# A nanobody against an Actinokineospora carrier protein

The target, a carrier domain-containing protein from Actinokineospora, poses a problem of mixed chemistry. At its N-terminus a hydrophobic methionine sits near a positively charged arginine and lysine. The neighboring helices offer both acidic and nonpolar side chains, and the C-terminal tail has an exposed backbone. A binder must cover the nonpolar groups while finding partners for the polar ones it takes out of water.

Target sequence: MRDKVREFVVAALADMNYDVGDVTGDSELGPAGLDMESLGMAELAVRVEDEFGVAFDDEEAEGLALMTLDEYAAAVVARLPVVEASA

Starting nanobody (VHH): EVQLVESGGGLVQAGGSLRLFCAASGFTLDDYDSAWLRQAPGKRREWVADIDDDGQINYADSVKDRFTISRDNAKNTVSLQMNSLKPEDTAIYFCARLAQLKGGSLDSGEDGQGYWGQGTQVTVSS

In silico complex, binder last:
Amino acid sequence: MRDKVREFVVAALADMNYDVGDVTGDSELGPAGLDMESLGMAELAVRVEDEFGVAFDDEEAEGLALMTLDEYAAAVVARLPVVEASA
Amino acid sequence: EVQLVESGGGLVQAGGSLRLFCAASGFTLDDYDSAWLRQAPGKRREWVADIDDDGQINYADSVKDRFTISRDNAKNTVSLQMNSLKPEDTAIYFCARLAQLKGGSLDSGEDGQGYWGQGTQVTVSS
Repeated sequence: MRDKVREFVVAALADMNYDVGDVTGDSELGPAGLDMESLGMAELAVRVEDEFGVAFDDEEAEGLALMTLDEYAAAVVARLPVVEASA
Repeated sequence: EVQLVESGGGLVQAGGSLRLFCAASGFTLDDYDSAWLRQAPGKRREWVADIDDDGQINYADSVKDRFTISRDNAKNTVSLQMNSLKPEDTAIYFCARLAQLKGGSLDSGEDGQGYWGQGTQVTVSS
């Protein structure tokens, strides 16, 4: 699942005209890596929320900009909608 | 009816090992992505490991090389071998069937719905 989320994120970044040619799971979203601006981070979050049915609050959004792609994908997986299974 | 029943949790000293099991019924595990998640007191739920419907495996960096996820399709079970346990691994561990992902499909019905079990407590003492 994390790899499926990462693939979606990379495709979204490419569609948003970021240079993804050298991107790996260790690539950072912030200034040390892709250097995404706040508008770009907001657009990515909207696409991810729509595709995966997840929601990030404002405190989470601040931390997401400091993540690597793998960390971002892992945060998405941890928030995927689930319901309690029968016992 | 979808069921996920976790077992194998308990109290163990640091450096020890535990093996968690998740018995699934009402669906076929290898048709879905499966995951282990954990939640420590006062923290958000954390992804630990997943195994895809194709058998691809991923681990969180914090557990890489210490934990091993596996799936037994004949028994419809997923398990988590946890070695070299640390106090920071203390949490409730949940087995999850992850939602099926389709572009633009938000309403997958029960067959696409993600589920998680009741969880099993793992406590690692120093």

Every structure and binding effect described here is predicted by computation, not measured. Residues are numbered sequentially along each chain, with no antibody numbering scheme.

In the starting model, the binder's D33 in CDR1 and D50, D53 and N58 in CDR2 meet the target's N-terminus. In CDR3, L98 and L101 lie against target M1, while binder residues 113 to 116 follow the target's tail. The framework also reaches the tail and the helices.

Each candidate is made from the best design so far, called the parent, and compared with it. All mutations are in the binder.

## The target's N-terminus and the nearby helix

Candidate 1 combines D to E at position 33, N to H at position 58 and Q to L at position 113. Predicted affinity decreases. In the parent, D33 hydrogen-bonds to the backbone of target M1 and forms a salt bridge with target K4, N58 hydrogen-bonds to target R2 and D3, and Q113 rests on target V83. The variant cannot be placed reliably on the target, so its contacts are unknown and no single mutation can be blamed.

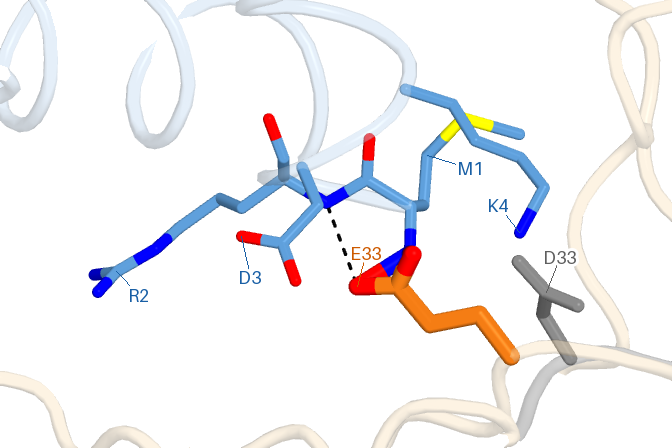
D to E at position 33, with the old side chain in gray, the new one in orange and target M1, R2, D3 and K4 in blue. In every panel, a dashed line is a polar contact in that particular model; the discussion ignores those that don't recur across predictions.

Candidate 2, G to Y at position 103 in CDR3, is disfavored by the calculation. The glycine only grazes target E51, and the tyrosine variant gives no dependable model of the complex. Glycine permits backbone shapes that other residues resist, so the loop may need that freedom or may lack room for a ring.

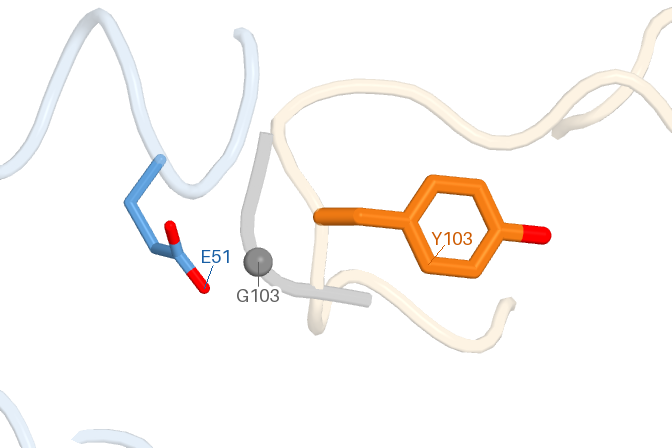
G to Y at position 103, laid onto the parent's pose beside target E51.

Candidate 3 carries D to I at position 33, Y to F at position 59 and Y to W at position 115. It is expected to be a weaker binder, and its placement is uncertain. Isoleucine cannot reproduce the polar bonds from D33 to target M1 and K4, which is one plausible cost. The larger tryptophan may also fit poorly where Y115 lies against target V83 and A85. Y59, in CDR2, has only a marginal contact with target R2 to lose.

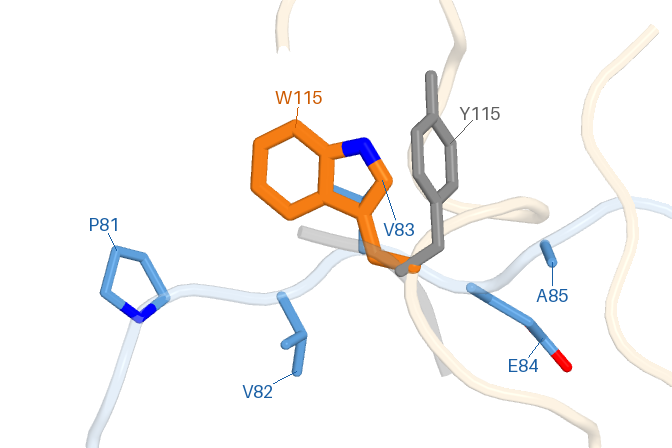
Y to W at position 115, superimposed on the parent's pose along target P81 to A85.

Candidate 4 brings N to D at position 58, L to Y at position 101 and K to R at position 102. Predicted affinity increases. D58 replaces the asparagine's hydrogen bonds with a salt bridge to target R2. Y101 keeps the leucine's contacts with target M1 and F52, extends to K4 and E51, and hydrogen-bonds to E51. An aromatic ring with a polar tip seems well suited to this mixed patch. R102 makes no lasting contact, where the lysine only brushed target E51. The mutations cannot be credited separately here, and all three pass into the new parent.

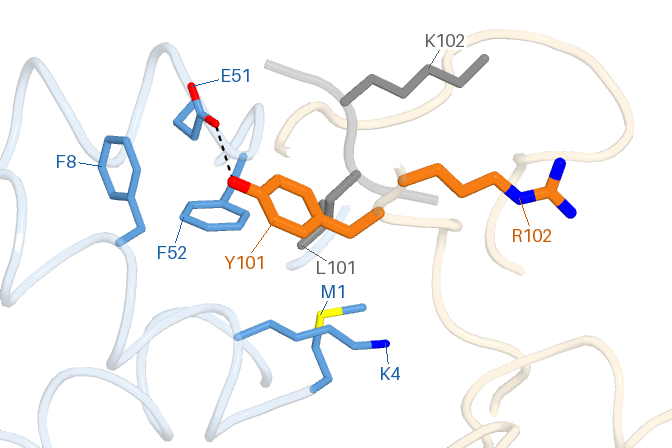
L to Y at position 101 and K to R at position 102, with target M1, K4, F8, E51 and F52.

## CDR3 between the helix and the tail

With S to H at position 105, candidate 5 leaves predicted binding essentially unchanged. Either side chain makes only glancing contact with target E51. Elsewhere, binder R45 gains a hydrogen bond to the backbone of target L80, and binder L106 meets target P81. Added contacts in a model need not bring a predicted benefit, and the parent keeps its serine.

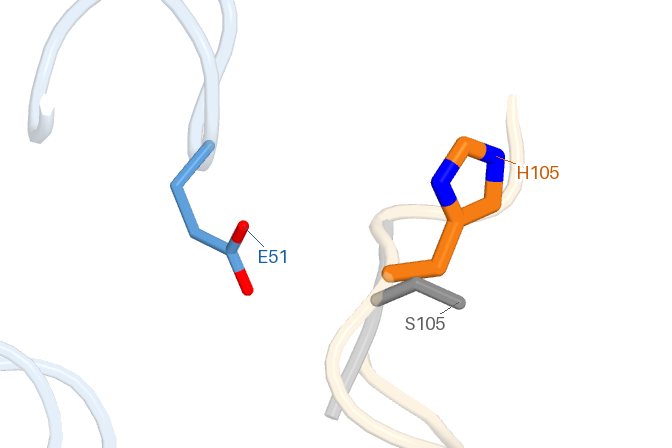
S to H at position 105, near target E51.

Candidate 6 has Q to N at position 56, G to Y at position 114 and Y to I at position 115. Predicted binding is reduced. In the parent, Q56 of CDR2 hardly reaches target D3, but G114 pairs backbone to backbone with target V83, and Y115 covers target V83 and A85. No trustworthy arrangement emerges for the variant. Adding bulk at 114 while removing the ring at 115 may disturb the pairing with the tail.

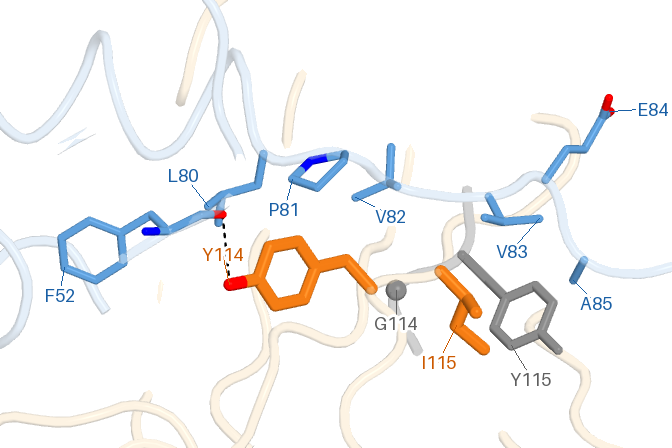
G to Y at position 114 and Y to I at position 115, with target F52 and L80 to A85.

Candidate 7, A to M at position 99 in CDR3, is favored by the calculation. The short alanine scarcely reaches target M1 and P81, whereas methionine settles against P81. Its long, flexible, nonpolar side chain probably helps by covering the proline ring at the start of the tail. Since the mutation comes alone, the gain belongs to it, and M99 joins the parent.

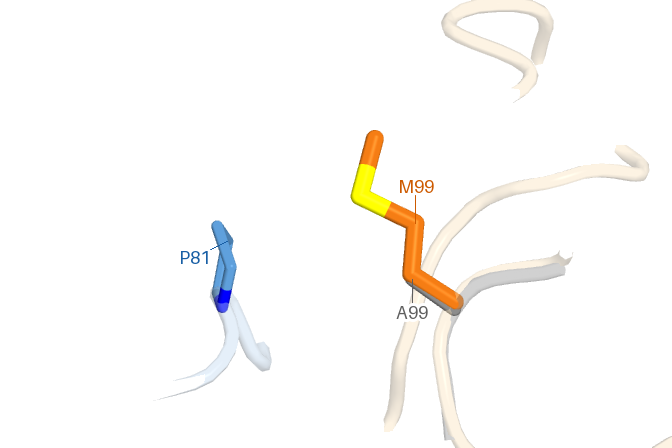
A to M at position 99, beside target P81.

## The acidic residues of CDR1 and CDR2

Candidate 8 makes the reversion D to N at position 58, and predicted affinity is much lower. D58 forms a salt bridge with target R2, although it also lies near the like charge of target D3. The neutral amide cannot form that bridge, and the variant has no well-defined binding position. In this parent, charge appears to matter for a side chain of this shape, which does not establish that every residue here needs one.

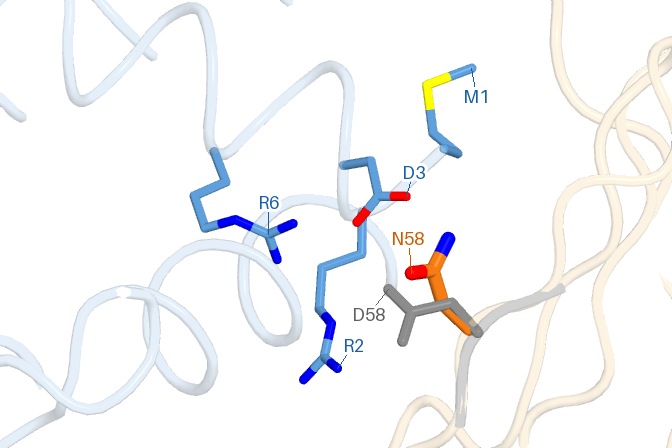
D to N at position 58, laid onto the parent's pose with target M1, R2, D3 and R6.

Candidate 9 joins D to E at position 33, L to K at position 106 and Y to V at position 115. The calculation disfavors it. E33 keeps its hold on target M1 but loses the salt bridge to K4, so preserving a charge does not guarantee preserving its pairing. K106 lies against target E51 where leucine covered F52, and V115 reaches target A85 but no longer V83. Binder D50 also loses its hydrogen bonds to the backbone of target M1 and R2, and binder L4 parts from target A85. The cost may be spread over several sites.

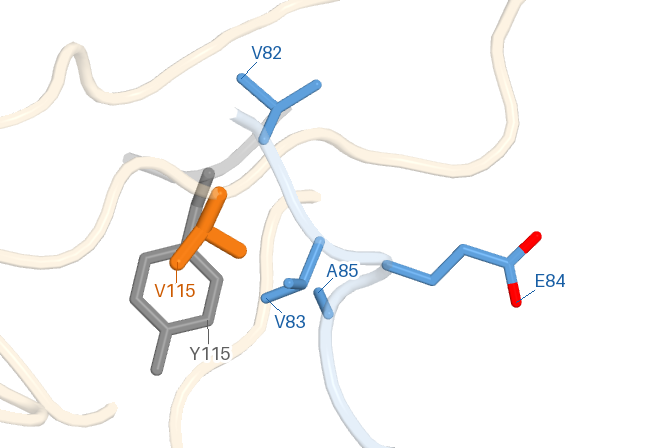
Y to V at position 115, along target V82 to A85.

Candidate 10 introduces D to L at position 33, D to Y at position 50 and S to K at position 105. It is expected to be a far weaker binder. Both aspartates hydrogen-bond to the backbone of target M1, with D33 also engaging target K4 and D50 the backbone of target R2. S105 is peripheral. The new contacts cannot be modelled with confidence, but replacing both carboxylates with bulkier, neutral groups probably leaves the target's N-terminus short of polar partners.

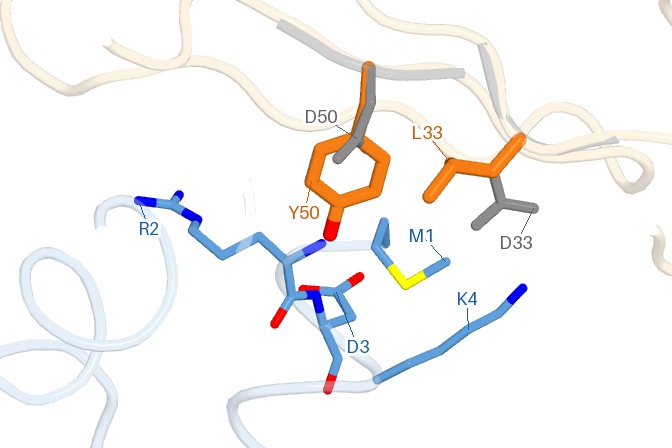
D to L at position 33 and D to Y at position 50, overlaid on the parent's pose with target M1 to K4.

Candidate 11 combines D to S at position 30, Q to S at position 56 and D to G at position 58. Predicted binding is improved. Position 30, in CDR1, has no stable contact before or after. S56 gives up a hydrogen bond to target D3, and G58 gives up the salt bridge to target R2. Binder Y59 loses a backbone hydrogen bond to target R2, and binder D61 approaches the like charge of target E71.

These contacts do not readily explain the gain. Removing the repulsion between D58 and target D3 may help, and glycine may allow a fit that asparagine does not. The salt bridge is evidently dispensable in this combination, and all three mutations carry forward.

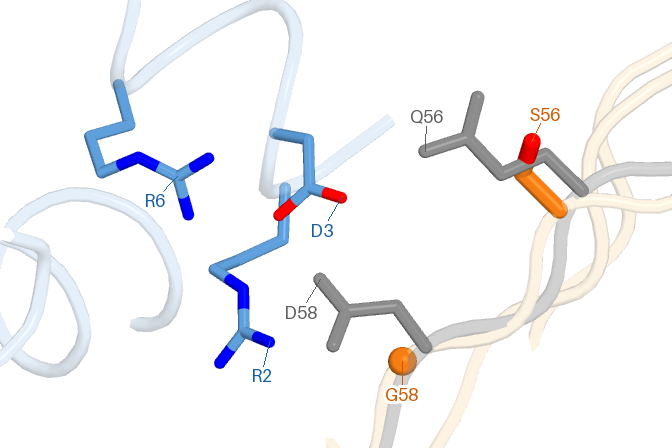
D to G at position 58 and Q to S at position 56, with target R2, D3 and R6.

## CDR3 along the tail and around target M1

For candidate 12, Y to P at position 115, predicted affinity decreases sharply. The ring that covers target V83 and A85 is gone, and no reliable complex is obtained. Proline also constrains the backbone between binder G114 and W116, both of which hydrogen-bond to the tail's backbone. It may therefore spoil packing and pairing together.

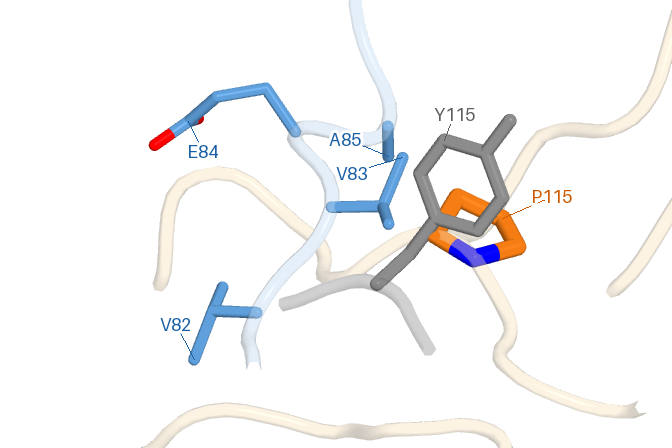
Y to P at position 115, beside target V82 to A85.

Candidate 13 carries L to I at position 98, Y to V at position 101 and G to K at position 104. It is strongly disfavored by the calculation. In the parent, L98 and Y101 both touch target M1, while G104 just skirts target E51. The variant's placement is unresolved. Valine is too short to span the tyrosine's patch and has no hydroxyl for target E51, though the different branching at 98 or the loss of glycine could also contribute.

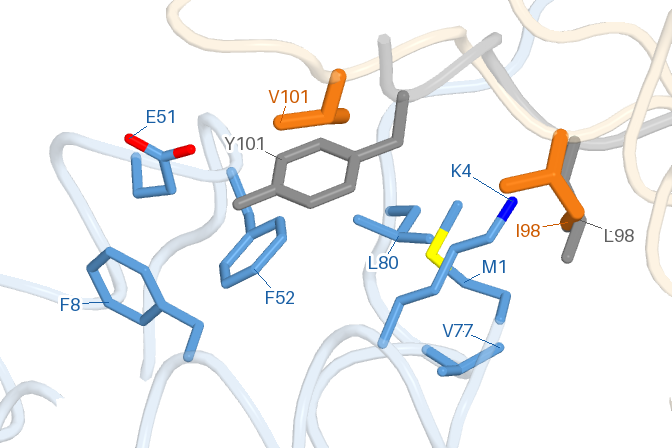
Y to V at position 101 and L to I at position 98, among target M1, K4, E51, F52, V77 and L80.

Candidate 14 changes only L to Q at position 98, and predicted binding is greatly reduced. Leucine sits against target M1, whereas glutamine makes only faint contact with target M1 and V77. Binder D33 loses its salt bridge to target K4, and binder W47 loses contact with target V77. Binder D50 trades its hydrogen bond to target M1 for packing and a salt bridge with R2, while binder D52 nears the like charge of target D3. A polar amide in this nonpolar spot seems to unsettle the whole seat of the target's N-terminus.

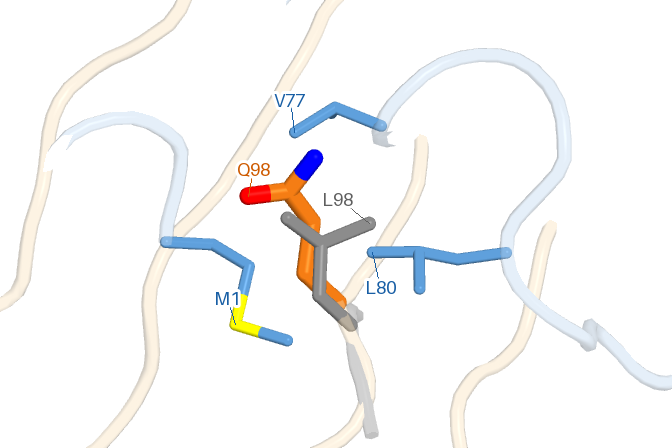
L to Q at position 98, with target M1, V77 and L80.

Candidate 15 has D to I at position 53, G to K at position 104 and L to F at position 106. Its predicted affinity is lower. I53 loses the aspartate's marginal contact with target K4, and K104 forms no salt bridge with target E51 despite the opposite charge. F106 covers target E51 as well as F52, but binder D33 loses its hydrogen bond to target M1, and binder D50 stops packing against that residue. Those losses may outweigh the broader contact of the ring.

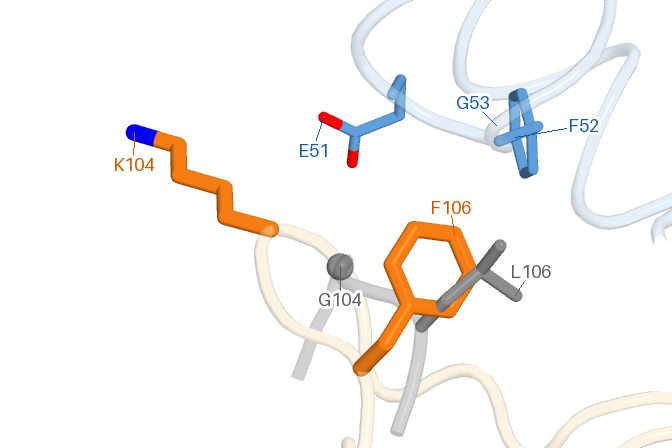
L to F at position 106 and G to K at position 104, near target E51, F52 and G53.

Candidate 16 brings D to A at position 50, Y to W at position 101 and G to T at position 104. It is expected to be a much weaker binder, and the calculation finds no convincing way to seat it. Alanine cannot make the hydrogen bonds from D50 to target M1 and R2, tryptophan lacks the hydroxyl that Y101 offers target E51, and threonine restricts the loop more than glycine. Any of these could contribute.

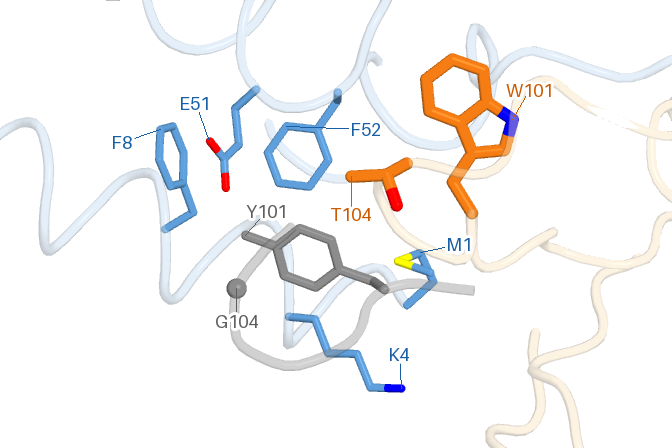
Y to W at position 101 and G to T at position 104, laid onto the parent's pose with target M1, K4, F8, E51 and F52.

## The interface as a whole

The best design is candidate 11, with a predicted affinity far higher than that of the start and a moderately confident model of the interface. It differs from the start by S30, S56, G58, M99, Y101 and R102.

Its sequence: EVQLVESGGGLVQAGGSLRLFCAASGFTLSDYDSAWLRQAPGKRREWVADIDDDGSIGYADSVKDRFTISRDNAKNTVSLQMNSLKPEDTAIYFCARLMQYRGGSLDSGEDGQGYWGQGTQVTVSS

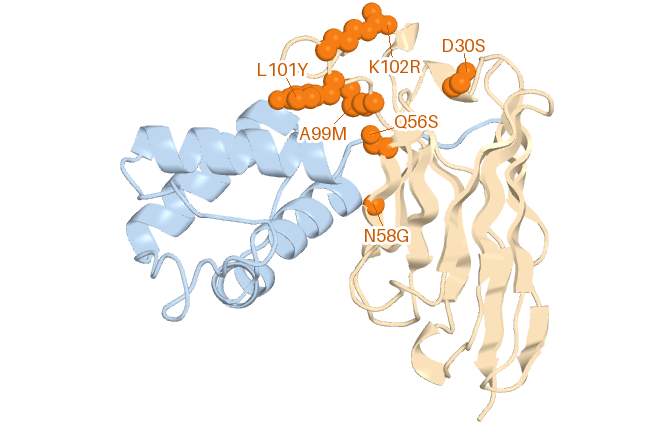
The whole complex, with the target in pale blue, the binder in pale orange and the side chains that differ from the start as orange spheres.

The predictions favor a binder that surrounds target M1 with two kinds of chemistry. Aspartates at binder positions 33, 50 and 52 hydrogen-bond to its backbone, and those at 33 and 52 also pair with target K4. Leucine at 98 supplies nonpolar packing, and tyrosine at 101 spans from target M1 to E51 and F52. A single mutation supports the role of L98, whereas the evidence for D33, D50 and Y101 comes from combined changes, and that for D52 from its contacts alone.

Along the tail, the predictions favor methionine at 99 against target P81, tyrosine at 115 over target V83 and A85, and intact backbone pairing through G114 and W116. The binder's first residues, R44 and W47 add framework contacts that no candidate tests directly. Position 58 accepts aspartate or, alongside the serines at 30 and 56, glycine.

The changes to avoid, by these predictions, are a polar amide at 98, proline at 115, a bulky ring at 103, a return to asparagine at 58, and combinations that replace D33, D50 or Y101.